# Tuning a helical minibinder against a Micrococcales response regulator

The target was a putative response regulator from Micrococcales, possibly just one domain of the full protein.

Target sequence: MTAAEGAHEHTGESRSHQATHRVRVLVYSDDRTTREAVRMAVGRRPSRDVEVESWLECATADAVMLAAQSGDHDILVLDGEATPYGGLGLCRELKHSIYQCPPVIVLTARPQDAWLASWSYADHAVPQPLDPMAMADAIARVARRREAIGAGSDNSAH

The binder was a 72-residue minibinder built around two helices.

Starting binder: DDDDKDERRDLKRRFKDWEQELMRQMDEHIKDDDDDDEDDEDTRKYAYKLLRRFQREFRRIIRIKARKERRQ

Backbone model:
């Protein structure tokens, strides 16, 4: 007769804190301060259920195009104000040419410029100057939407 | 050289499509916006700035794609 009851209820604490959505994020801007602001705003855990597994920082459109072809990234964050190549036009080209292009968040110049995300076919827009809560929320929302849809790309027009 | 001529024609067509769609969506955005004329004028200035940048960016992006295809 074994009396192995009671003492086994220590496990709930660590297991209930694992993130459900893990994403690898690429961030593009020619400006290092902008890339840092995005990373700091989002952190490792932008929400309880979302974790950023890794970051790739790109300073040039060339690097973004090459990295996007690899399929090793789940979310792209593109600075619409980057130079010489702005993230809005780059997003439009990525969506046109990259098979199953990951969801894209564009950083816009003003809050009222969200319509430019639609023009660029971006999945979400965050205005600058960055509000850390808005940036973290954008990552979390896109991460949940990407995994809820499953294996298929959601590039269909709705 | 015929391939280069075809690529230039395709680039011009794609840029014109980008331009037309940007202007269309800008006009729709301005019509739906309750903001005053100052915000509308700033939006138009920004859209024209984007169009000038897109002409330069478009050529560079195409060269990036061409390099990638050759490596494959």
């Amino acid at each position: 007769m074994t009396a192995a009851e009671g003492a086994h209820e220590h496990t709930g604490e660590s297991r209930s804190h694992q993130a459900t959505h893990r994403v690898r994020v690429l961030v593009y801007s020619d400006d290092r301060t902008t890339r840092e602001a995005v990373r700091m705003a989002v952190g490792r855990r932008p929400s309880r259920d979302v974790e950023v597994e890794s970051w790739l920082e790109c300073a040039t459109a060339d690097a973004v195009m090459l990295a996007a072809q690899s399929g090793d990234h789940d979310i792209l964050v593109l600075d619409g104000e980057a130079t010489p190549y702005g993230g809005l036009g780059l997003c439009r080209e990525l969506k046109h040419s990259i098979y199953q292009c990951p969801p894209v968040i564009v950083l816009t110049a003003r809050p009222q410029d969200a319509w430019l995300a639609s023009w660029s076919y971006a999945d979400h827009a965050v205005p600058q100057p960055l509000d850390p809560m808005a940036m973290a929320d954008a990552i979390a929302r896109v991460a949940r939407r990407r995994e809820a849809i499953g294996a298929g790309s959601d590039n269909s027009a709705h | 050289d015929d391939d280069d001529k075809d690529e230039r024609r395709d680039l011009k067509r794609r840029f014109k499509d980008w331009e037309q769609e940007l202007m269309r969506q800008m006009d729709e955005h301005i019509k739906d916006d309750d903001d005053d004329d100052e915000d509308d004028e700033d939006t138009r200035k920004y859209a024209y700035k984007l169009l000038r940048r897109f002409q330069r960016e478009f050529r560079r992006i195409i060269r990036i794609k061409a390099r990638k295809e050759r490596r494959q």

Its site on the target ran from a loop spanning Gly80 to Gly86, across a helix bearing Arg92, Glu93 and His96, to another bearing Trp115, Leu116 and Trp119. The binder's first helix lay along the tryptophans and reached Glu93, while its second met the loop and nearby leucines.

All structures and binding changes here were computed by a model, not measured. In each round, a script mutated the baseline, meaning the best design so far, and the variant was compared with it.

## Round 1: M26W+I64Y

With M26W+I64Y, the binder was predicted to hold the target much more loosely. Binder Met26 had rested against target Trp115, while Ile64 had no steady partner. Both replacements were bulky aromatics, and the variant could not be placed reliably. Crowding was a possible cause, but neither mutation could be singled out.

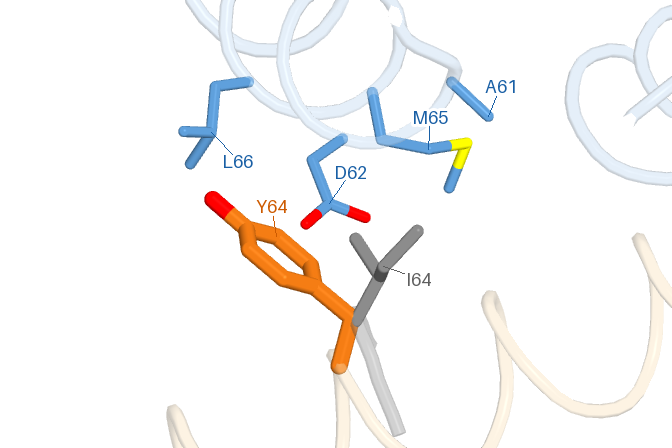
I64Y overlaid on the baseline pose near target Ala61, Asp62 and Met65, with the old side chain gray, the new one orange and target residues blue. Only one of the repeated predictions is pictured each time, with dashes for its possible hydrogen bonds; the text follows the consensus of the predictions, so the two can differ.

## Round 2: E57T

There was reason to expect that E57T made binding weaker. Glu57, on the binder's second helix, had leaned on target Tyr85 and hydrogen-bonded to the backbone of Gly86. Threonine is shorter, branched and uncharged, and in this design it gave no dependable pose from which to learn what went wrong.

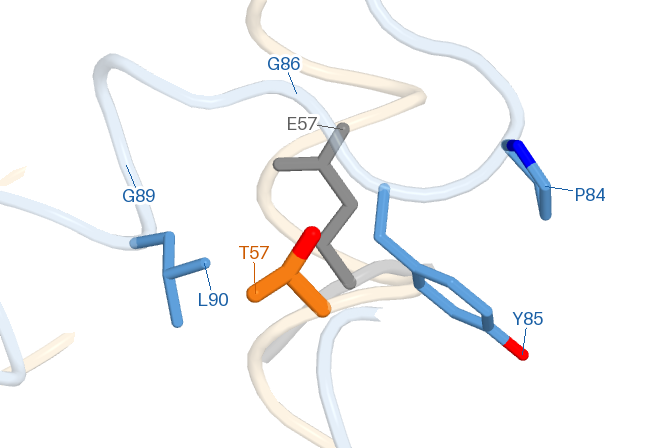
E57T beside target Tyr85, Gly86, Gly89 and Leu90.

## Round 3: E57A

Predicted binding under E57A was impaired. Alanine's methyl group cannot form a side-chain hydrogen bond to target Gly86 and offers little surface to Tyr85. Those losses may have mattered, though the modelled complex was too uncertain to confirm it.

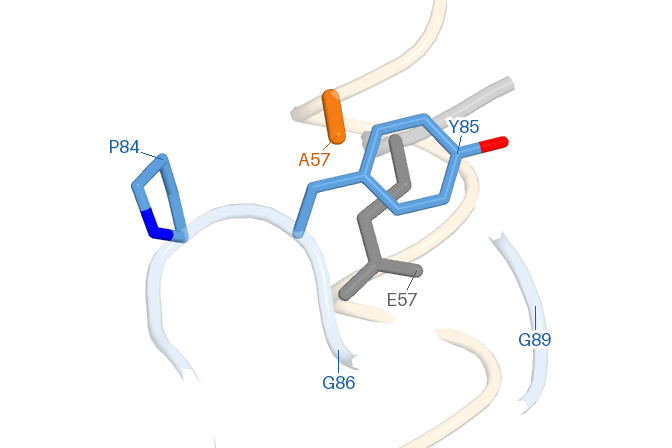
E57A near target Pro84, Tyr85 and Gly86.

## Round 4: Y46S+R67K

Carrying Y46S+R67K, the binder was expected to attach less firmly. Tyr46, on its second helix, had hydrogen-bonded to target Glu81 and nestled against Glu81, Ala109 and Leu116. Serine kept a hydroxyl but gave up the ring and its reach. Arg67 had no lasting contact and lysine preserved its charge, so Y46S was the likelier cause, although no clear pose emerged and the mutations were not separated.

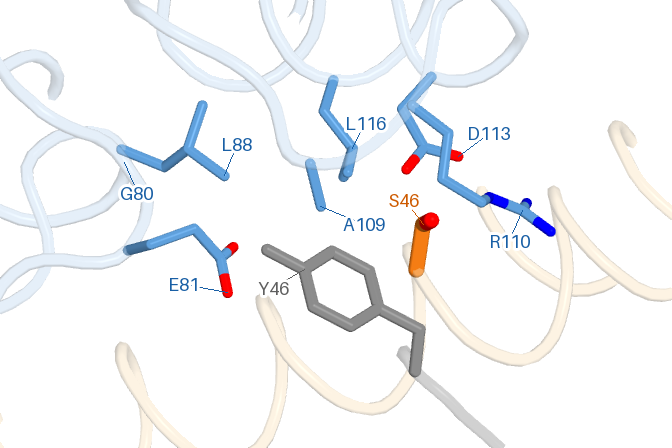
Y46S overlaid on the baseline pose among target Glu81, Ala109, Arg110 and Leu116.

## Round 5: W18D+F54I

With W18D+F54I made, the binder was predicted to bind better. Trp18, on its first helix, had lain against target Gly89, Arg92 and Trp119. Asp18 stayed against Arg92, added a salt bridge to it and kept the backbone hydrogen bond to Trp119. On the second helix, Phe54 had touched Gly89 and Trp119, whereas Ile54 touched only the tryptophan.

Elsewhere, binder Ala47 met Trp115, and Gln25 lost its hydrogen bond to the Trp119 backbone. Pairing a carboxylate with arginine plausibly helped, as might the room freed by removing two large rings, but the credit belonged to the pair. W18D+F54I became the baseline.

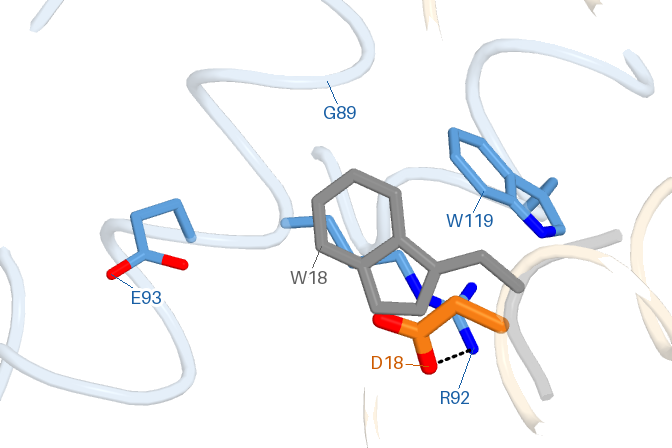
W18D beside target Gly89, Arg92, Glu93 and Trp119.

## Round 6: R14S

In predicted binding, R14S left the binder far inferior to the baseline. Arg14, on its first helix, had formed a salt bridge with target Glu93 and both hydrogen-bonded to and rested on His96. Serine has neither the charge nor the length for that job, which probably explained why the model found no convincing arrangement.

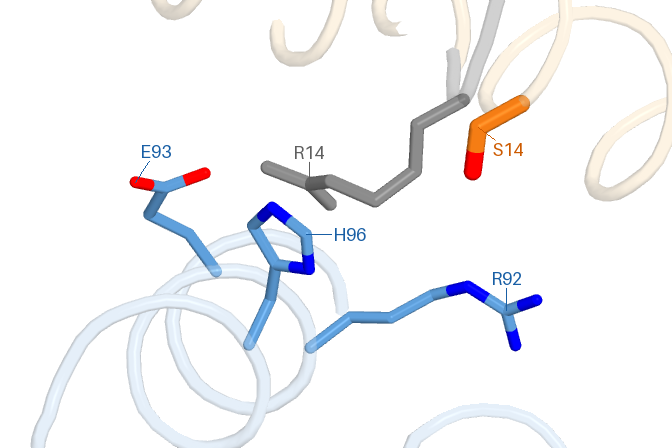
R14S facing target Arg92, Glu93 and His96.

## Round 7: L22A+R53N

Once L22A+R53N was introduced, the modelled binder held the target far more loosely. Its Leu22 had sat against target Trp115 and Trp119, and its Arg53 had hydrogen-bonded to the backbone of Ala82. Alanine removed hydrophobic bulk from one helix, and asparagine shortened the reach of the other. Either could have caused the docking to become unreliable.

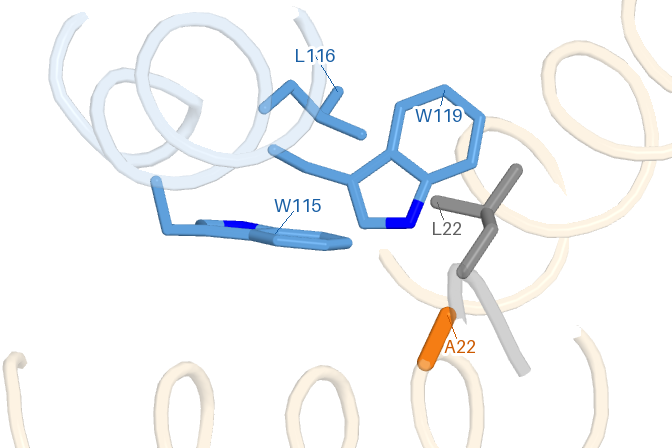
L22A next to target Trp115, Leu116 and Trp119.

## Round 8: R60E

R60E was expected to make binding much weaker. Arg60, on the binder's second helix, had no steady target contact, yet the variant lacked a trustworthy pose. The contacts did not explain this. One possibility was that reversing the charge disfavored an approach to acidic parts of the target.

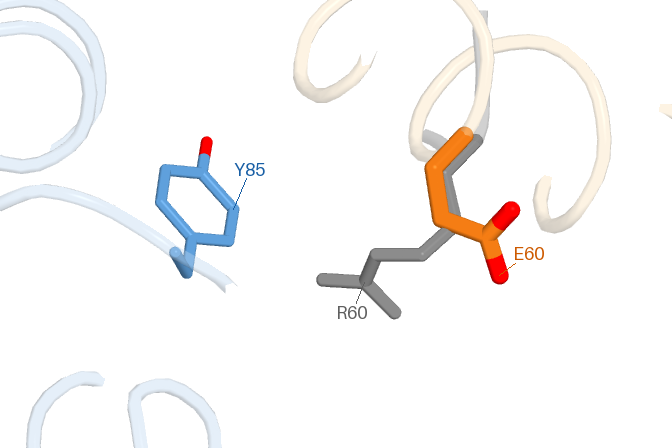
R60E near target Tyr85.

## Round 9: Y46D

Computed binding under Y46D was severely impaired. In this baseline, binder Tyr46 hydrogen-bonded to target Glu81 and lay among Glu81, Ala109, Asp113 and Leu116. Aspartate removed the ring and put a negative charge near acidic residues. Lost packing and repulsion were both plausible, though the complex was left unresolved.

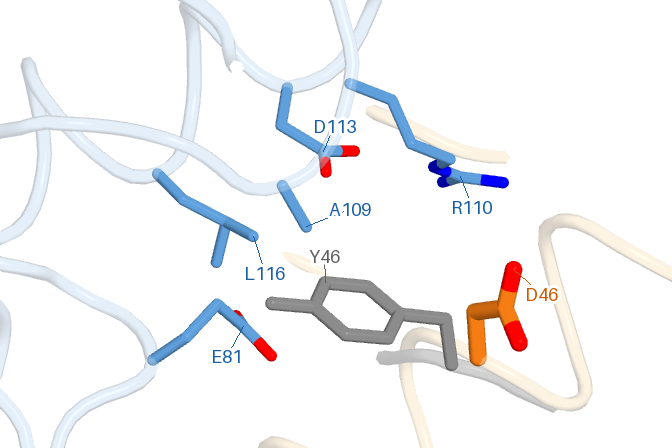
Y46D overlaid on the baseline pose near target Glu81, Arg110, Asp113 and Leu116.

## Round 10: Y46E+I54T

Carrying Y46E+I54T, the binder was predicted to attach much less firmly. Glutamate again brought an acid to the spot beside target Glu81 and Asp113, while threonine made the binder's contact with Trp119 smaller and more polar. No credible pose remained. The result agreed with Y46D, but I54T may have contributed.

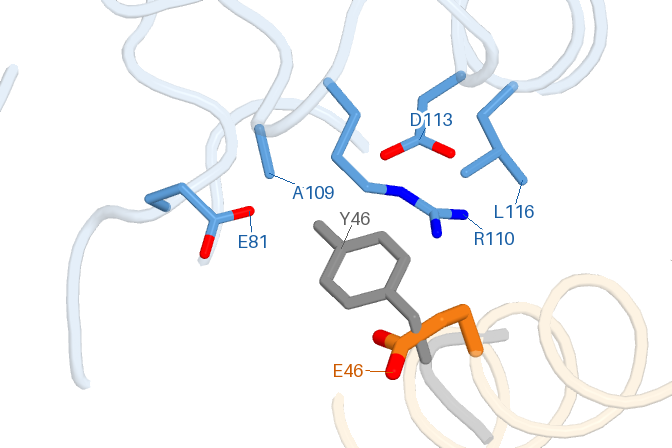
Y46E among target Glu81, Arg110, Asp113 and Leu116.

## Round 11: D18L

With D18L, the binder was expected to bind far worse, and its placement became uncertain. Leucine has roughly aspartate's shape but cannot form its salt bridge with target Arg92. This suggested that the charge mattered in this baseline. The starting tryptophan had managed without one, perhaps because its broad ring could lie against the arginine.

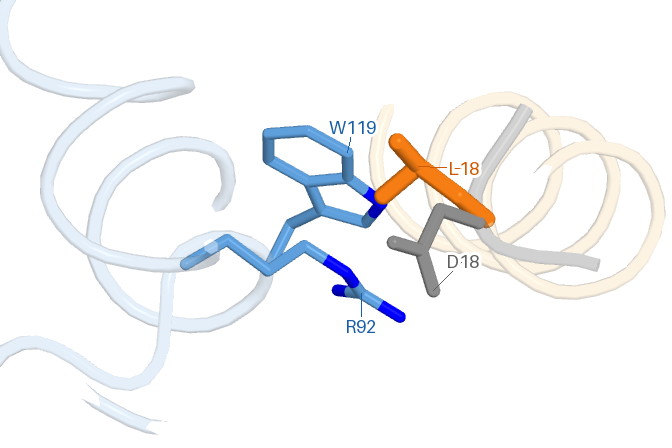
D18L overlaid on the baseline pose beside target Arg92 and Trp119.

## Round 12: L50N+E57D

L50N+E57D presumably made the binder inferior to the baseline in predicted binding. Binder Leu50 had tucked against target Leu88 and Leu116, an oily setting poorly suited to asparagine's amide. Aspartate shortened the side chain at 57, which had been touching Tyr85. Without a settled structure, the loss could not be divided between them.

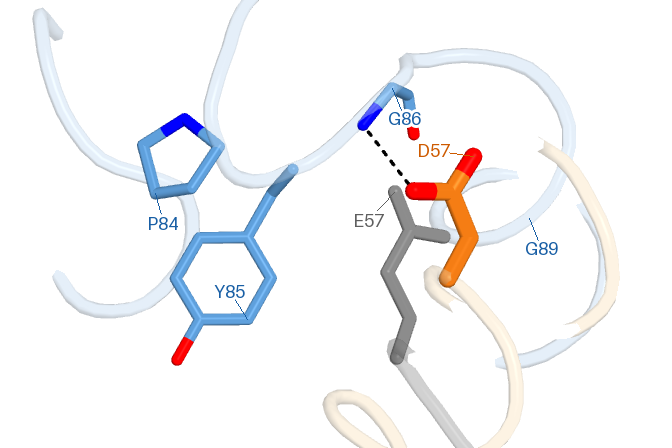
E57D near target Pro84, Tyr85 and Gly86.

## Round 13: R14A

After R14A, the binder was modelled as binding much more loosely. Alanine could replace neither the salt bridge to target Glu93 nor the hydrogen bond to His96, and no firm pose was found. Since alanine favors helices and fared as poorly as serine, the missing arginine interactions were the likeliest explanation.

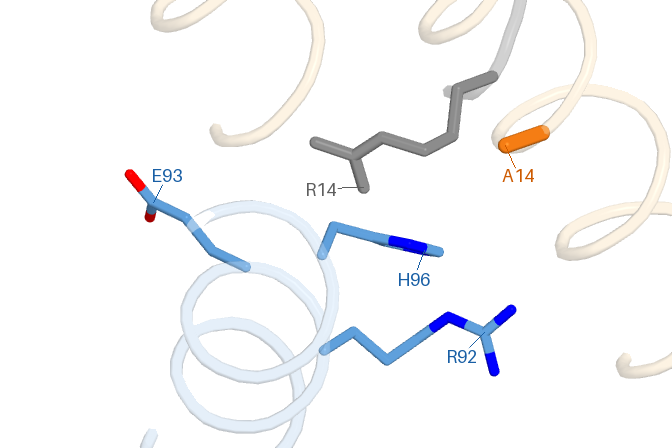
R14A facing target Arg92, Glu93 and His96.

## Round 14: I61L

There was reason to expect weaker binding from I61L. Ile61, on the binder's second helix, had rested on target Tyr85, but leucine met Glu93 instead. Farther away, binder Thr43 lost its hydrogen bond to Arg110 and Ala47 left Trp115. Moving a single branch point apparently shifted how the whole helix sat.

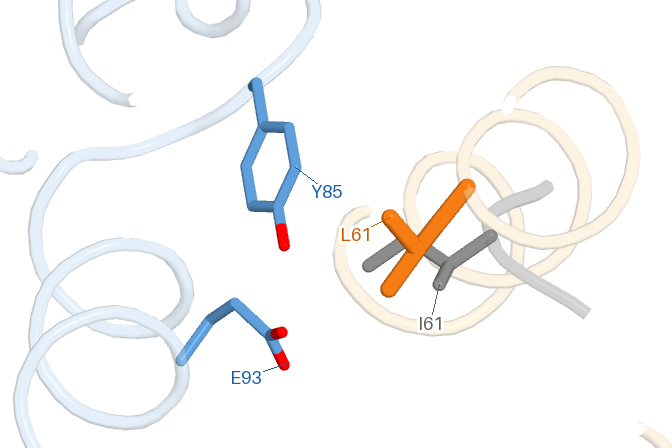
I61L with target Tyr85 and Glu93.

## Round 15: Y46I

Predicted binding under Y46I was impaired. The binder kept a defined pose, but Ile46 touched only target Arg110, giving up tyrosine's hydrogen bond to Glu81 and its fit against Ala109, Asp113 and Leu116. Hydrophobicity alone seemed insufficient here, and the position probably needed a long ring with a polar tip.

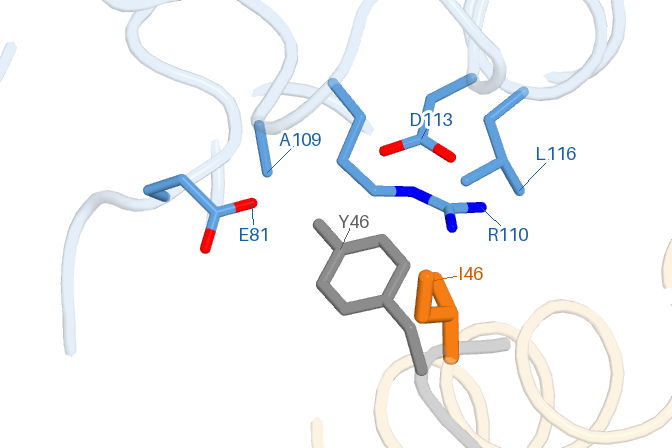
Y46I among target Glu81, Ala109, Arg110, Asp113 and Leu116.

## Round 16: L22M+E57V

Carrying L22M+E57V, the binder was expected to attach far less firmly. Methionine put a more flexible chain where Leu22 had met target Trp115 and Trp119. Valine put a short, nonpolar branch where Glu57 had met Tyr85. The model could not seat this variant with any certainty, so the responsible mutation remained unknown.

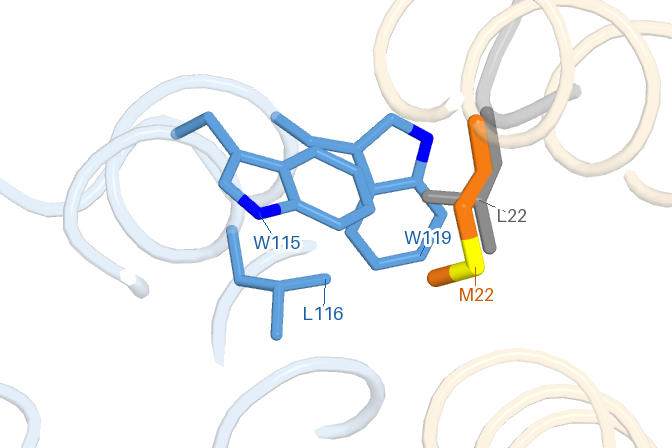
L22M beside target Trp115, Leu116 and Trp119.

## Round 17: I54V+E57A

With I54V+E57A, the binder was predicted to bind much worse. Both mutations trimmed its second helix, at the contacts with target Trp119 and Tyr85 respectively, and no well-defined complex resulted. Too little surface may have remained. E57A had already hurt the starting design, but I54V was never tested alone.

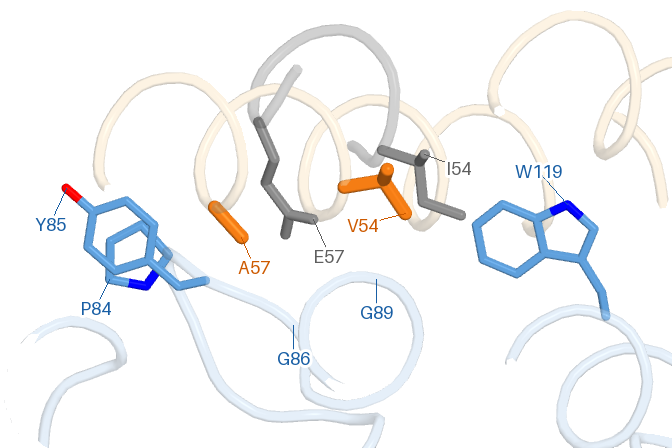
I54V+E57A near target Tyr85, Gly86, Gly89 and Trp119.

## Round 18: E21V+M26K

In computed binding, E21V+M26K put the binder far below the baseline. On its first helix, Glu21 had lain along target Trp119 and Met26 against Trp115. Valine is shorter than glutamate and less comfortable in a helix, while lysine added charge to a hydrophobic contact. Either might have been costly, and the pose was too doubtful to say which.

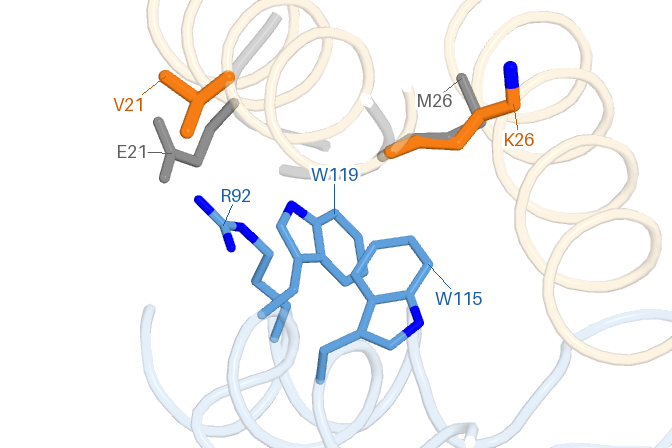
E21V+M26K overlaid on the baseline pose near target Arg92, Trp115 and Trp119.

## Round 19: E57T

Once E57T was made in this baseline, the binder was predicted to hold the target much more tightly. Glu57 had touched only target Tyr85. Thr57 kept that contact, added Gly89 and Leu90, and hydrogen-bonded to the Gly86 backbone. A compact side chain with both a methyl and a hydroxyl seemed well suited to this glycine-rich surface.

Other contacts moved too. Binder Phe15 met Glu93, Arg56 met Pro84, and Tyr46 switched its hydrogen bond from Glu81 to Asp113. Glu21 left Trp119, and Thr43 lost its bond to Arg110.

The same mutation had hurt in round 2, so its value depended on W18D+F54I. Perhaps the smaller residues there let the helix settle close enough for threonine to fit. E57T was carried forward.

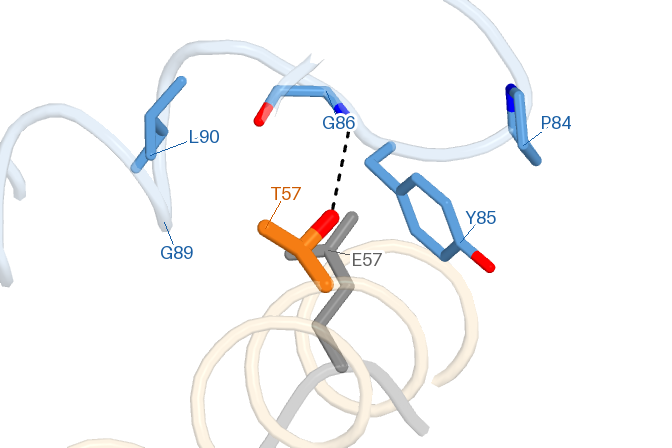
E57T with target Tyr85, Gly86, Gly89 and Leu90.

## The resulting design

The best design overall was W18D+F54I+E57T, predicted to bind far better than the start and with a confidently modelled interface.

Final binder: DDDDKDERRDLKRRFKDDEQELMRQMDEHIKDDDDDDEDDEDTRKYAYKLLRRIQRTFRRIIRIKARKERRQ

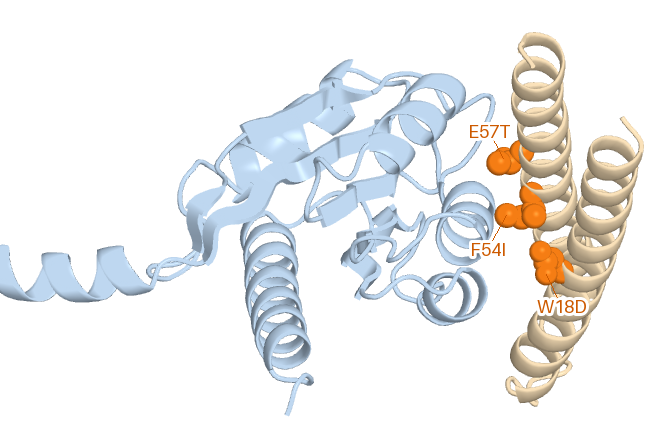
The whole final complex, with the target pale blue, the binder pale orange and side chains that differ from the start shown as orange spheres.

## What this target wants from a binder

The predictions favored hydrophobic cover for the target's Trp115, Trp119, Leu88 and Leu116. Binder Leu22, Met26, Leu50, Ile54 and Phe58 supplied it, helped by Gln25 and His29. Variants that shrank these hydrophobic contacts or made them polar scored poorly where tried, though always with a second mutation present.

Beside that patch, they favored complementary charges: arginine at binder position 14 for target Glu93 and His96, and aspartate at 18 for Arg92. Arginine also beat glutamate at 60, consistent with the final model, where Arg60 and Arg67 paired with target Asp62. Binder Lys65 and Arg53 likewise paired with Glu93 and Glu81.

At binder position 46, tyrosine was preferred, ending with hydrogen bonds to target Arg110 and Asp113. At 61, isoleucine beat leucine. At 57, the predictions favored threonine against the target's Tyr85-to-Leu90 stretch, but only alongside Asp18 and Ile54.

They argued against small residues at 14, leucine at 18, an acid at 60, and acidic or shorter replacements at 46. They also argued against dismissing a mutation for good after seeing it in only one background.